User: The starting design is a 72-residue minibinder against a Rap1a immunity protein domain-containing protein from Rhodobacterales. How does it sit?

Target: MPRVNLALFMALIWPHTSFGAESPDFPVVHGRRPVVAEPFLRTGDAVALCLRRERQSQDYCNGLVRGYADYVVIRKKACIPATVTPQELVAVFAGPHVVVSTGYIDDLPAFETAVEMFISHFPCD

Starting design: MSSEPEVRRLAEEAIRLISRDFGVPEESARRGLEHILRVVRGQGVDPAEALESFIESVKVMKELSDRLFGPQ

The predicted pose of the binder on its target:
């Protein structure tokens, strides 16, 4: 397993400092800002966002979850049937199993949580 | 602007659904749900709204599980 696949961002594992973790995921006009608030989206924050009914939050949640699902499918880590809907993917990510686990996964990258949820719910074997 | 009794009612419903439909001990479901509610409140999300969304997600997840693996 790639070891810090997700903390990948700059990958530094931890030497810190370093990565100044200036986010490459923002198109930047630098000097200007955007501001990088965190090196990665945390599970608790992503779940809370997915639980809002407000339309922009729902759209963001759908896009987030779809990107995570694409990763696991492309990398052949999970086998998501074509009939699974976006709403169902969100329910896998922000549903009962994540909620009962949140006591210690909130601070983990939302990406890693999603990968685990999709692998466990959609195994390829 | 949700009232505490409403939030409590929705939380108990969510706990019961998780326990019934996924075999999770009620204490575990309660702990997880209380933690998520702290997180959503910290982000300014109305806890009743979040619980309603979560209850819908539990129902969606149950229907998906039944479709993929058959009723349990």
């Amino acid at each position: 397993m790639p070891r810090v696949n997700l903390a990948l961002f700059m990958a530094l594992i931890w030497p810190h400092t370093s990565f100044g973790a200036e986010s490459p995921d923002f198109p930047v006009v630098h000097g200007r800002r955007p501001v990088v608030a965190e090196p990665f989206l945390r599970t608790g924050d992503a779940v809370a966002l997915c639980l809002r009914r407000e339309r922009q939050s729902q759209d963001y949640c759908n896009g987030l979850v779809r990107g995570y699902a694409d990763y696991v499918v492309i990398r052949k880590k999970a086998c998501i049937p074509a009939t699974v809907t976006p709403q169902e993917l969100v329910a896998v990510f922000a549903g009962p199993h994540v909620v009962v686990s949140t006591g210690y996964i909130d601070d983990l990258p939302a990406f890693e949580t999603a990968v685990e949820m999709f692998i466990s719910h959609f195994p390829c074997d | 602007m949700s009232s505490e009794p409403e939030v409590r009612r929705l939380a108990e419903e969510a706990i019961r659904l998780i326990s019934r439909d996924f075999g999770v001990p009620e204490e575990s479901a309660r702990r997880g749900l209380e933690h998520i509610l702290r997180v959503v409140r910290g982000q300014g999300v109305d806890p009743a709204e979040a619980l309603e969304s979560f209850i819908e997600s539990v129902k969606v997840m149950k229907e998906l599980s039944d479709r993929l693996f058959g009723p349990q």

Reply: Its third helix runs from target L51 and R53, across A91 and P96, to E88 and F122. Its second helix meets target G44, A48 and D106, while its first reaches target P96. The structures and binding effects are all model predictions, so experiments might show something different.

User: What does S to W at position 53 do?

Reply: Binder S53, in helix 3, hydrogen-bonds to target R53 and the L51 backbone. The mutant ranks far worse. Tryptophan contacts target L51, R53, V90 and A94 but loses both bonds, suggesting that bulk cannot replace them.

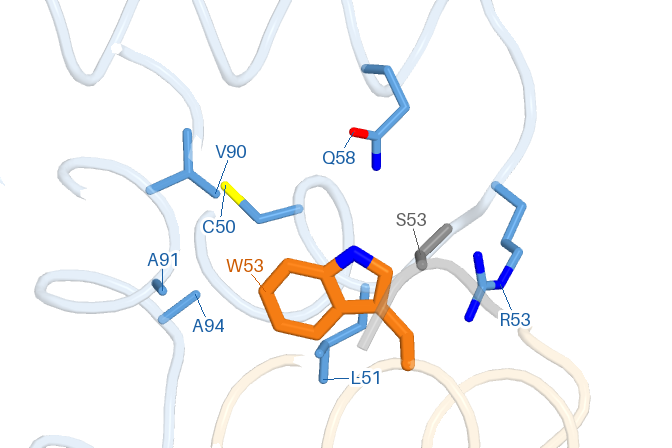
S to W at position 53 is shown with the old side chain gray, the new one orange, and target residues, including L51 and R53, blue. Here and below, any dashes link polar atoms that lie close in one sampled model; the text goes by what most predictions agree on, which may be fewer bonds.

User: And E to F at position 49?

Reply: Binder E49, in helix 3, lies against target R53 and hydrogen-bonds to its backbone. Predicted affinity decreases sharply. Phenylalanine touches target R52 and R53, but that bond disappears along with those of binder S53, probably outweighing the new contacts.

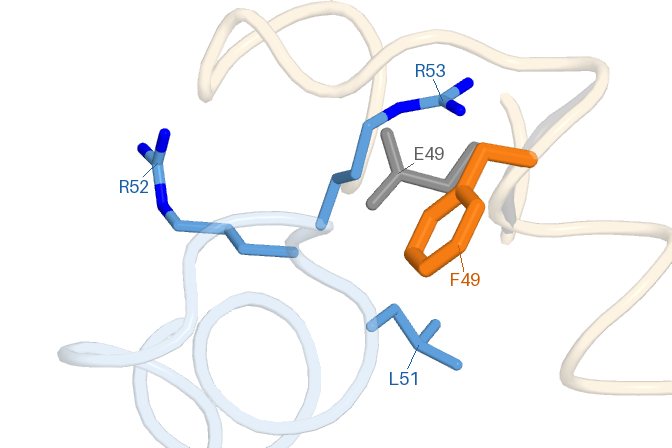
E to F at position 49 appears near target L51, R52 and R53, with the old binder overlaid on the new pose.

User: What about R to E at position 67?

Reply: Binder R67, late in helix 3, hydrogen-bonds to target T83 and forms a salt bridge with E88. This replacement is predicted to weaken binding greatly. Both links vanish, and glutamate puts a negative charge beside target E88, likely causing repulsion.

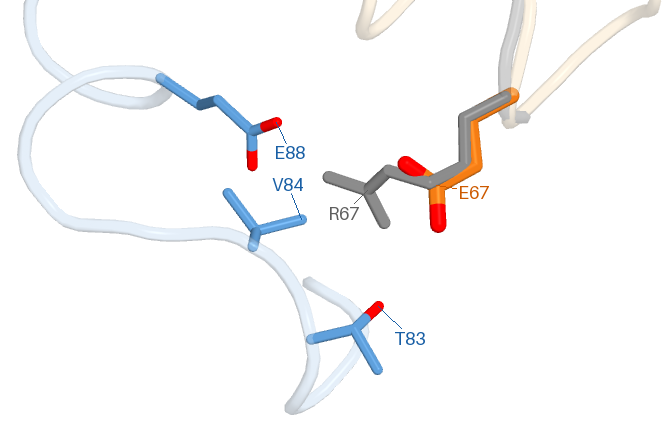
R to E at position 67 appears with target T83, V84 and E88.

User: How does L to N at position 64 fare?

Reply: Binder L64, in helix 3, rests against target E88 and F122. The mutant underperforms badly in silico. Its placement is too uncertain to describe contacts, though polar asparagine may poorly suit the surface around target F122.

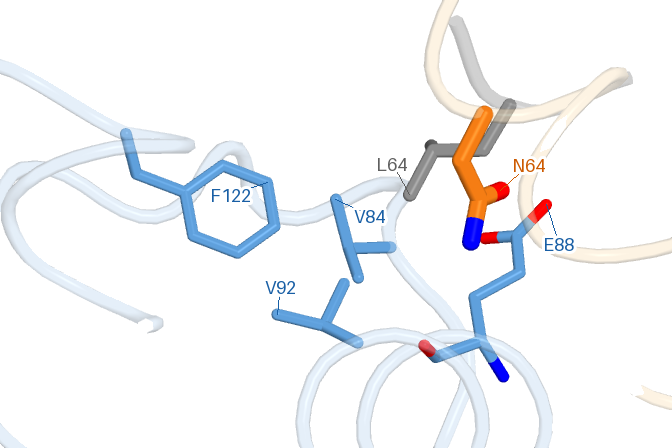
L to N at position 64 is overlaid on the earlier pose, near target E88 and F122.

User: What about R to L at position 67?

Reply: The working design still has arginine linking to target T83 and E88. Leucine ranks far worse. It holds no stable target contact, suggesting that losing those links is costly even without repulsion.

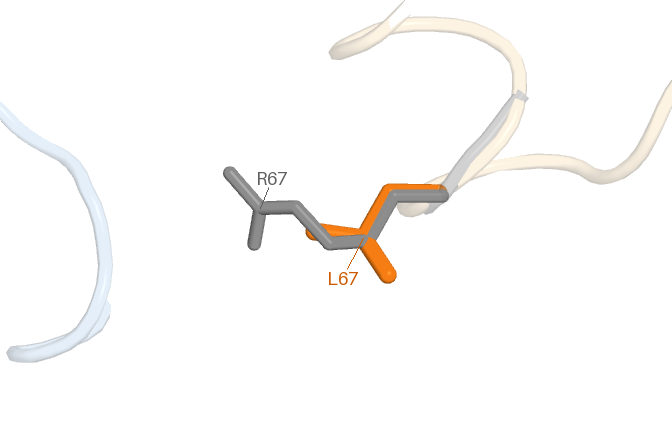
R to L at position 67 is shown with the old binder overlaid on the new pose.

User: And R to K at position 67?

Reply: The same links to target T83 and E88 are involved. Predicted affinity decreases steeply. Lysine keeps the salt bridge but lacks the bond to target T83, so arginine's branched hydrogen-bonding group probably matters beyond its charge.

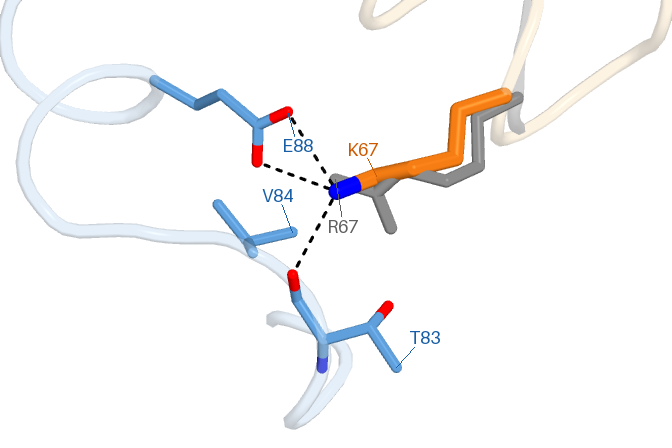
R to K at position 67 appears beside target T83, V84 and E88.

User: What follows from L to A at position 33?

Reply: Binder L33, in helix 2, only grazes target V99. The ranking is essentially unchanged, and leucine stays. Alanine makes no lasting contact, consistent with a peripheral position.

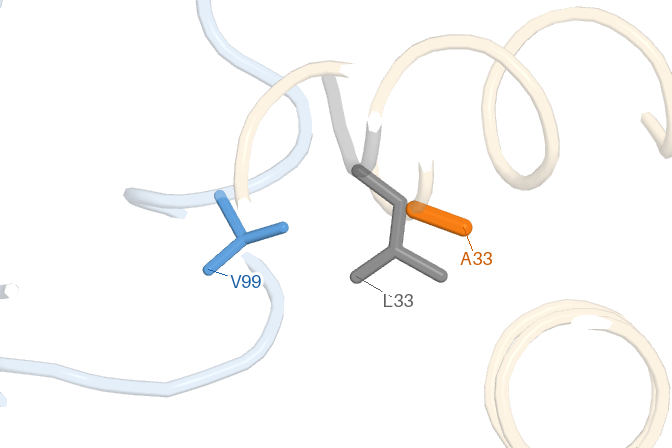
L to A at position 33 appears with target V99.

User: And Q to M at position 43?

Reply: Binder Q43, in helix 2, contacts target D45 and A48, hydrogen-bonding to D45. The mutant ranks worse. Methionine touches both without the bond, so a long side chain may be unhelpful here without a polar interaction to compensate.

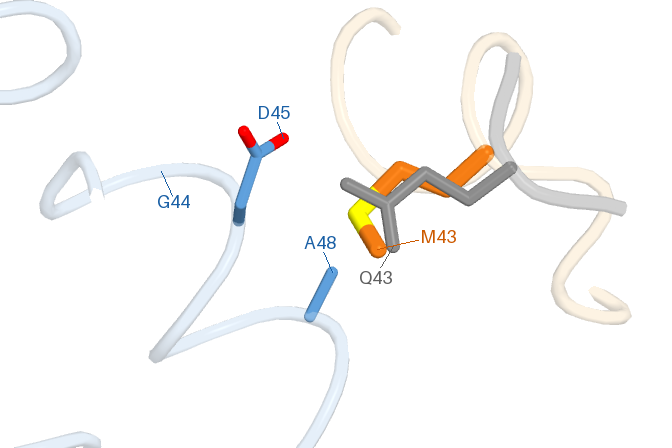
Q to M at position 43 appears with target G44, D45 and A48.

User: What does G to A at position 32 do?

Reply: Binder G32, in helix 2, brushes target V99, V100 and T102. Alanine is predicted to weaken binding substantially. Its methyl group meets target V100, perhaps crowding a close approach that glycine permits.

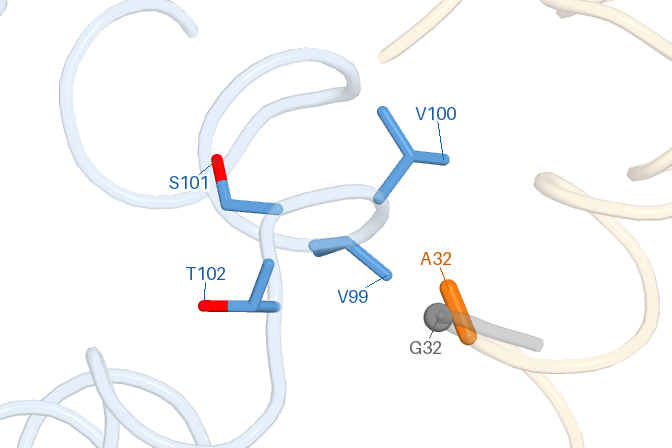
G to A at position 32 appears beside target V99 through T102.

User: How about E to W at position 49?

Reply: Binder E49 supplies the hydrogen bond to the target R53 backbone. The mutant underperforms heavily in silico. Tryptophan still touches target R53 but, like phenylalanine, loses that bond, a likely shared cause.

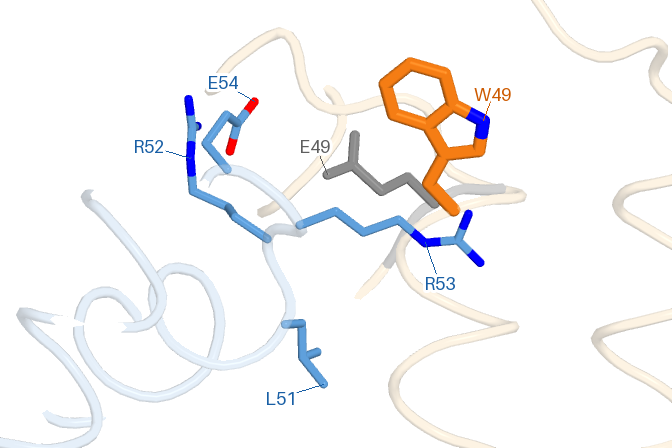
E to W at position 49 appears beside target L51 through E54.

User: And Q to A at position 43?

Reply: Binder Q43 bonds to target D45 and touches A48. This mutant ranks better and becomes the working design. Alanine merely skims target A48, so contacts do not explain the gain. Given the methionine result, a short, helix-favoring residue may simply fit more easily.

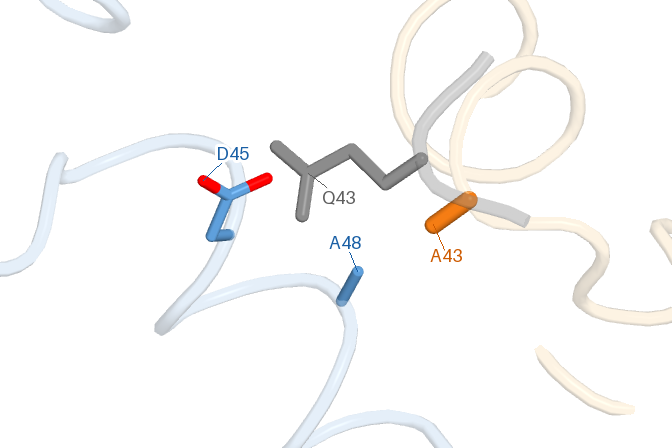
Q to A at position 43 appears with target D45 and A48.

User: What about I to L at position 36?

Reply: In the working design, I36 of helix 2 scarcely reaches target L51. Predicted affinity increases, and the replacement is kept. Leucine settles against target L51 and V99, its different branching apparently suiting this hydrophobic patch.

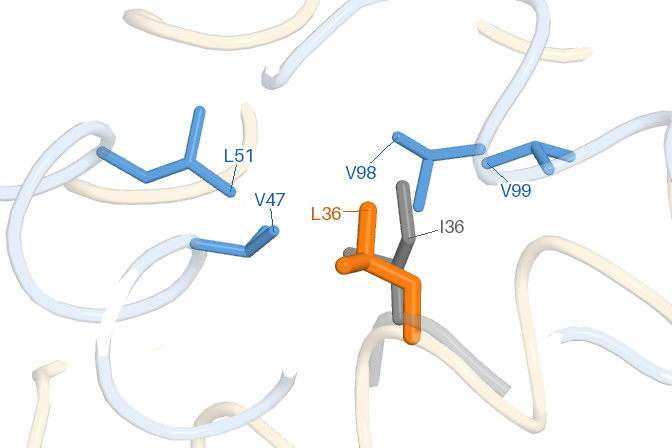
I to L at position 36 appears among target V47, L51, V98 and V99.

User: How does H to R at position 35 fare?

Reply: Binder H35, in helix 2, hydrogen-bonds to target D106. The mutant ranks about level, so histidine stays. Arginine forms a salt bridge with target D106 and bonds to the backbones of V98, V99 and S101. Immobilizing and desolvating it may offset those gains.

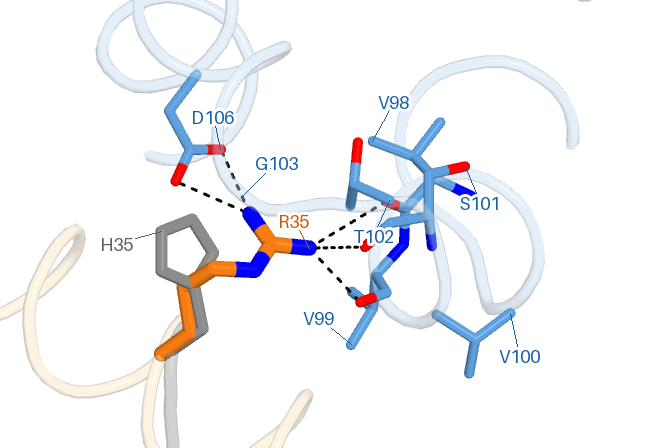
H to R at position 35 appears with target V98 through G103 and D106.

User: And S to L at position 57?

Reply: Binder S57, midway along helix 3, touches target A91. The mutant outperforms the working design in silico and takes its place. Leucine spans target V90, A91 and A94, while binder F54 gains contact with target L51, probably burying more nonpolar surface.

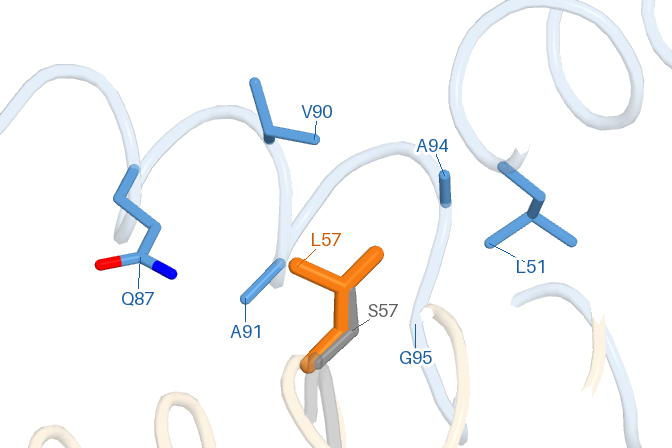
S to L at position 57 appears near target V90, A91 and A94.

User: What does F to N at position 69 do?

Reply: Binder F69, near the end of helix 3, has no persistent target contact. Predicted affinity holds steady, and phenylalanine stays. Asparagine has none either, which likely explains the tolerance.

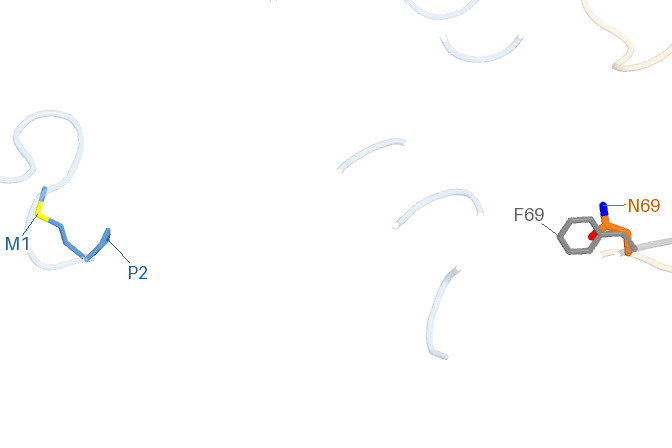
F to N at position 69 appears with target M1 and P2.

User: And I to V at position 18?

Reply: Binder I18, in helix 1, now lightly touches target V100. The ranking hardly moves, so isoleucine remains. Valine contacts target V99 while binder F54 loses target L51, possibly an even trade.

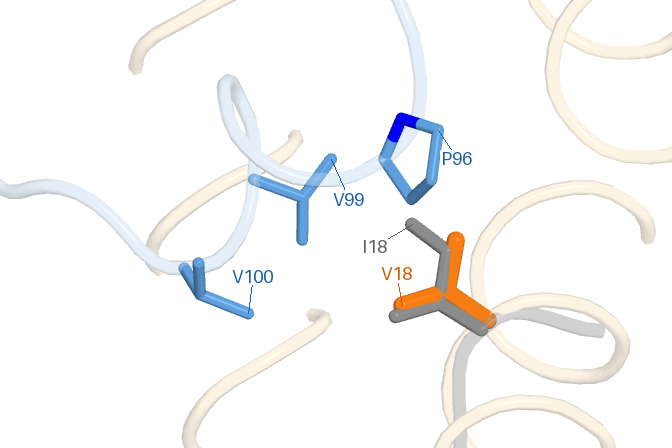
I to V at position 18 appears with target P96, V99 and V100.

User: Which design ranks best overall?

Reply: It combines Q to A at position 43, I to L at position 36 and S to L at position 57, and ranks far better than the start, with a confidently predicted interface.

Final design: MSSEPEVRRLAEEAIRLISRDFGVPEESARRGLEHLLRVVRGAGVDPAEALESFIELVKVMKELSDRLFGPQ

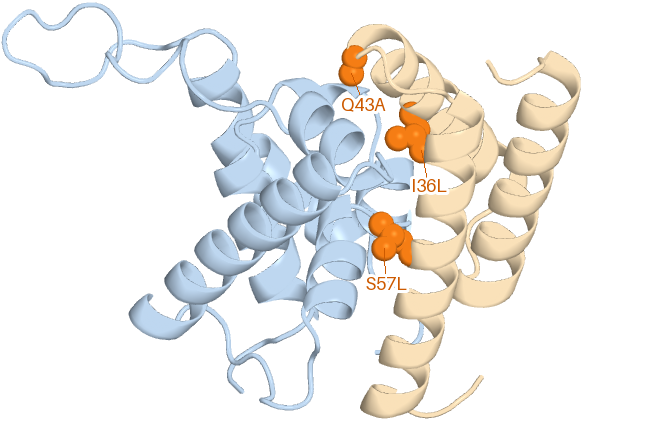
The final complex shows the target pale blue and the binder pale orange, with side chains that differ from the start as orange spheres.

User: What does this target want from a binder?

Reply: The predictions favor a hydrophobic center flanked by precise polar contacts. Binder L36 and L57 cover target L51, V99 and the patch around A91, alongside F54 and M61, whose roles rest on modelled contacts alone. Along helix 3, the preferred binder residues are E49 and S53 for hydrogen bonds to the target backbone, nonpolar L64 for packing, and R67 to engage both target T83 and E88.

In helix 2, the predictions favor small residues: glycine at 32 and alanine at 43. They disfavor the aromatics tried at binder positions 49 and 53, asparagine at 64, and even lysine at 67. Binder positions 18, 33, 35 and 69 tolerate the replacements tried, without predicted gain.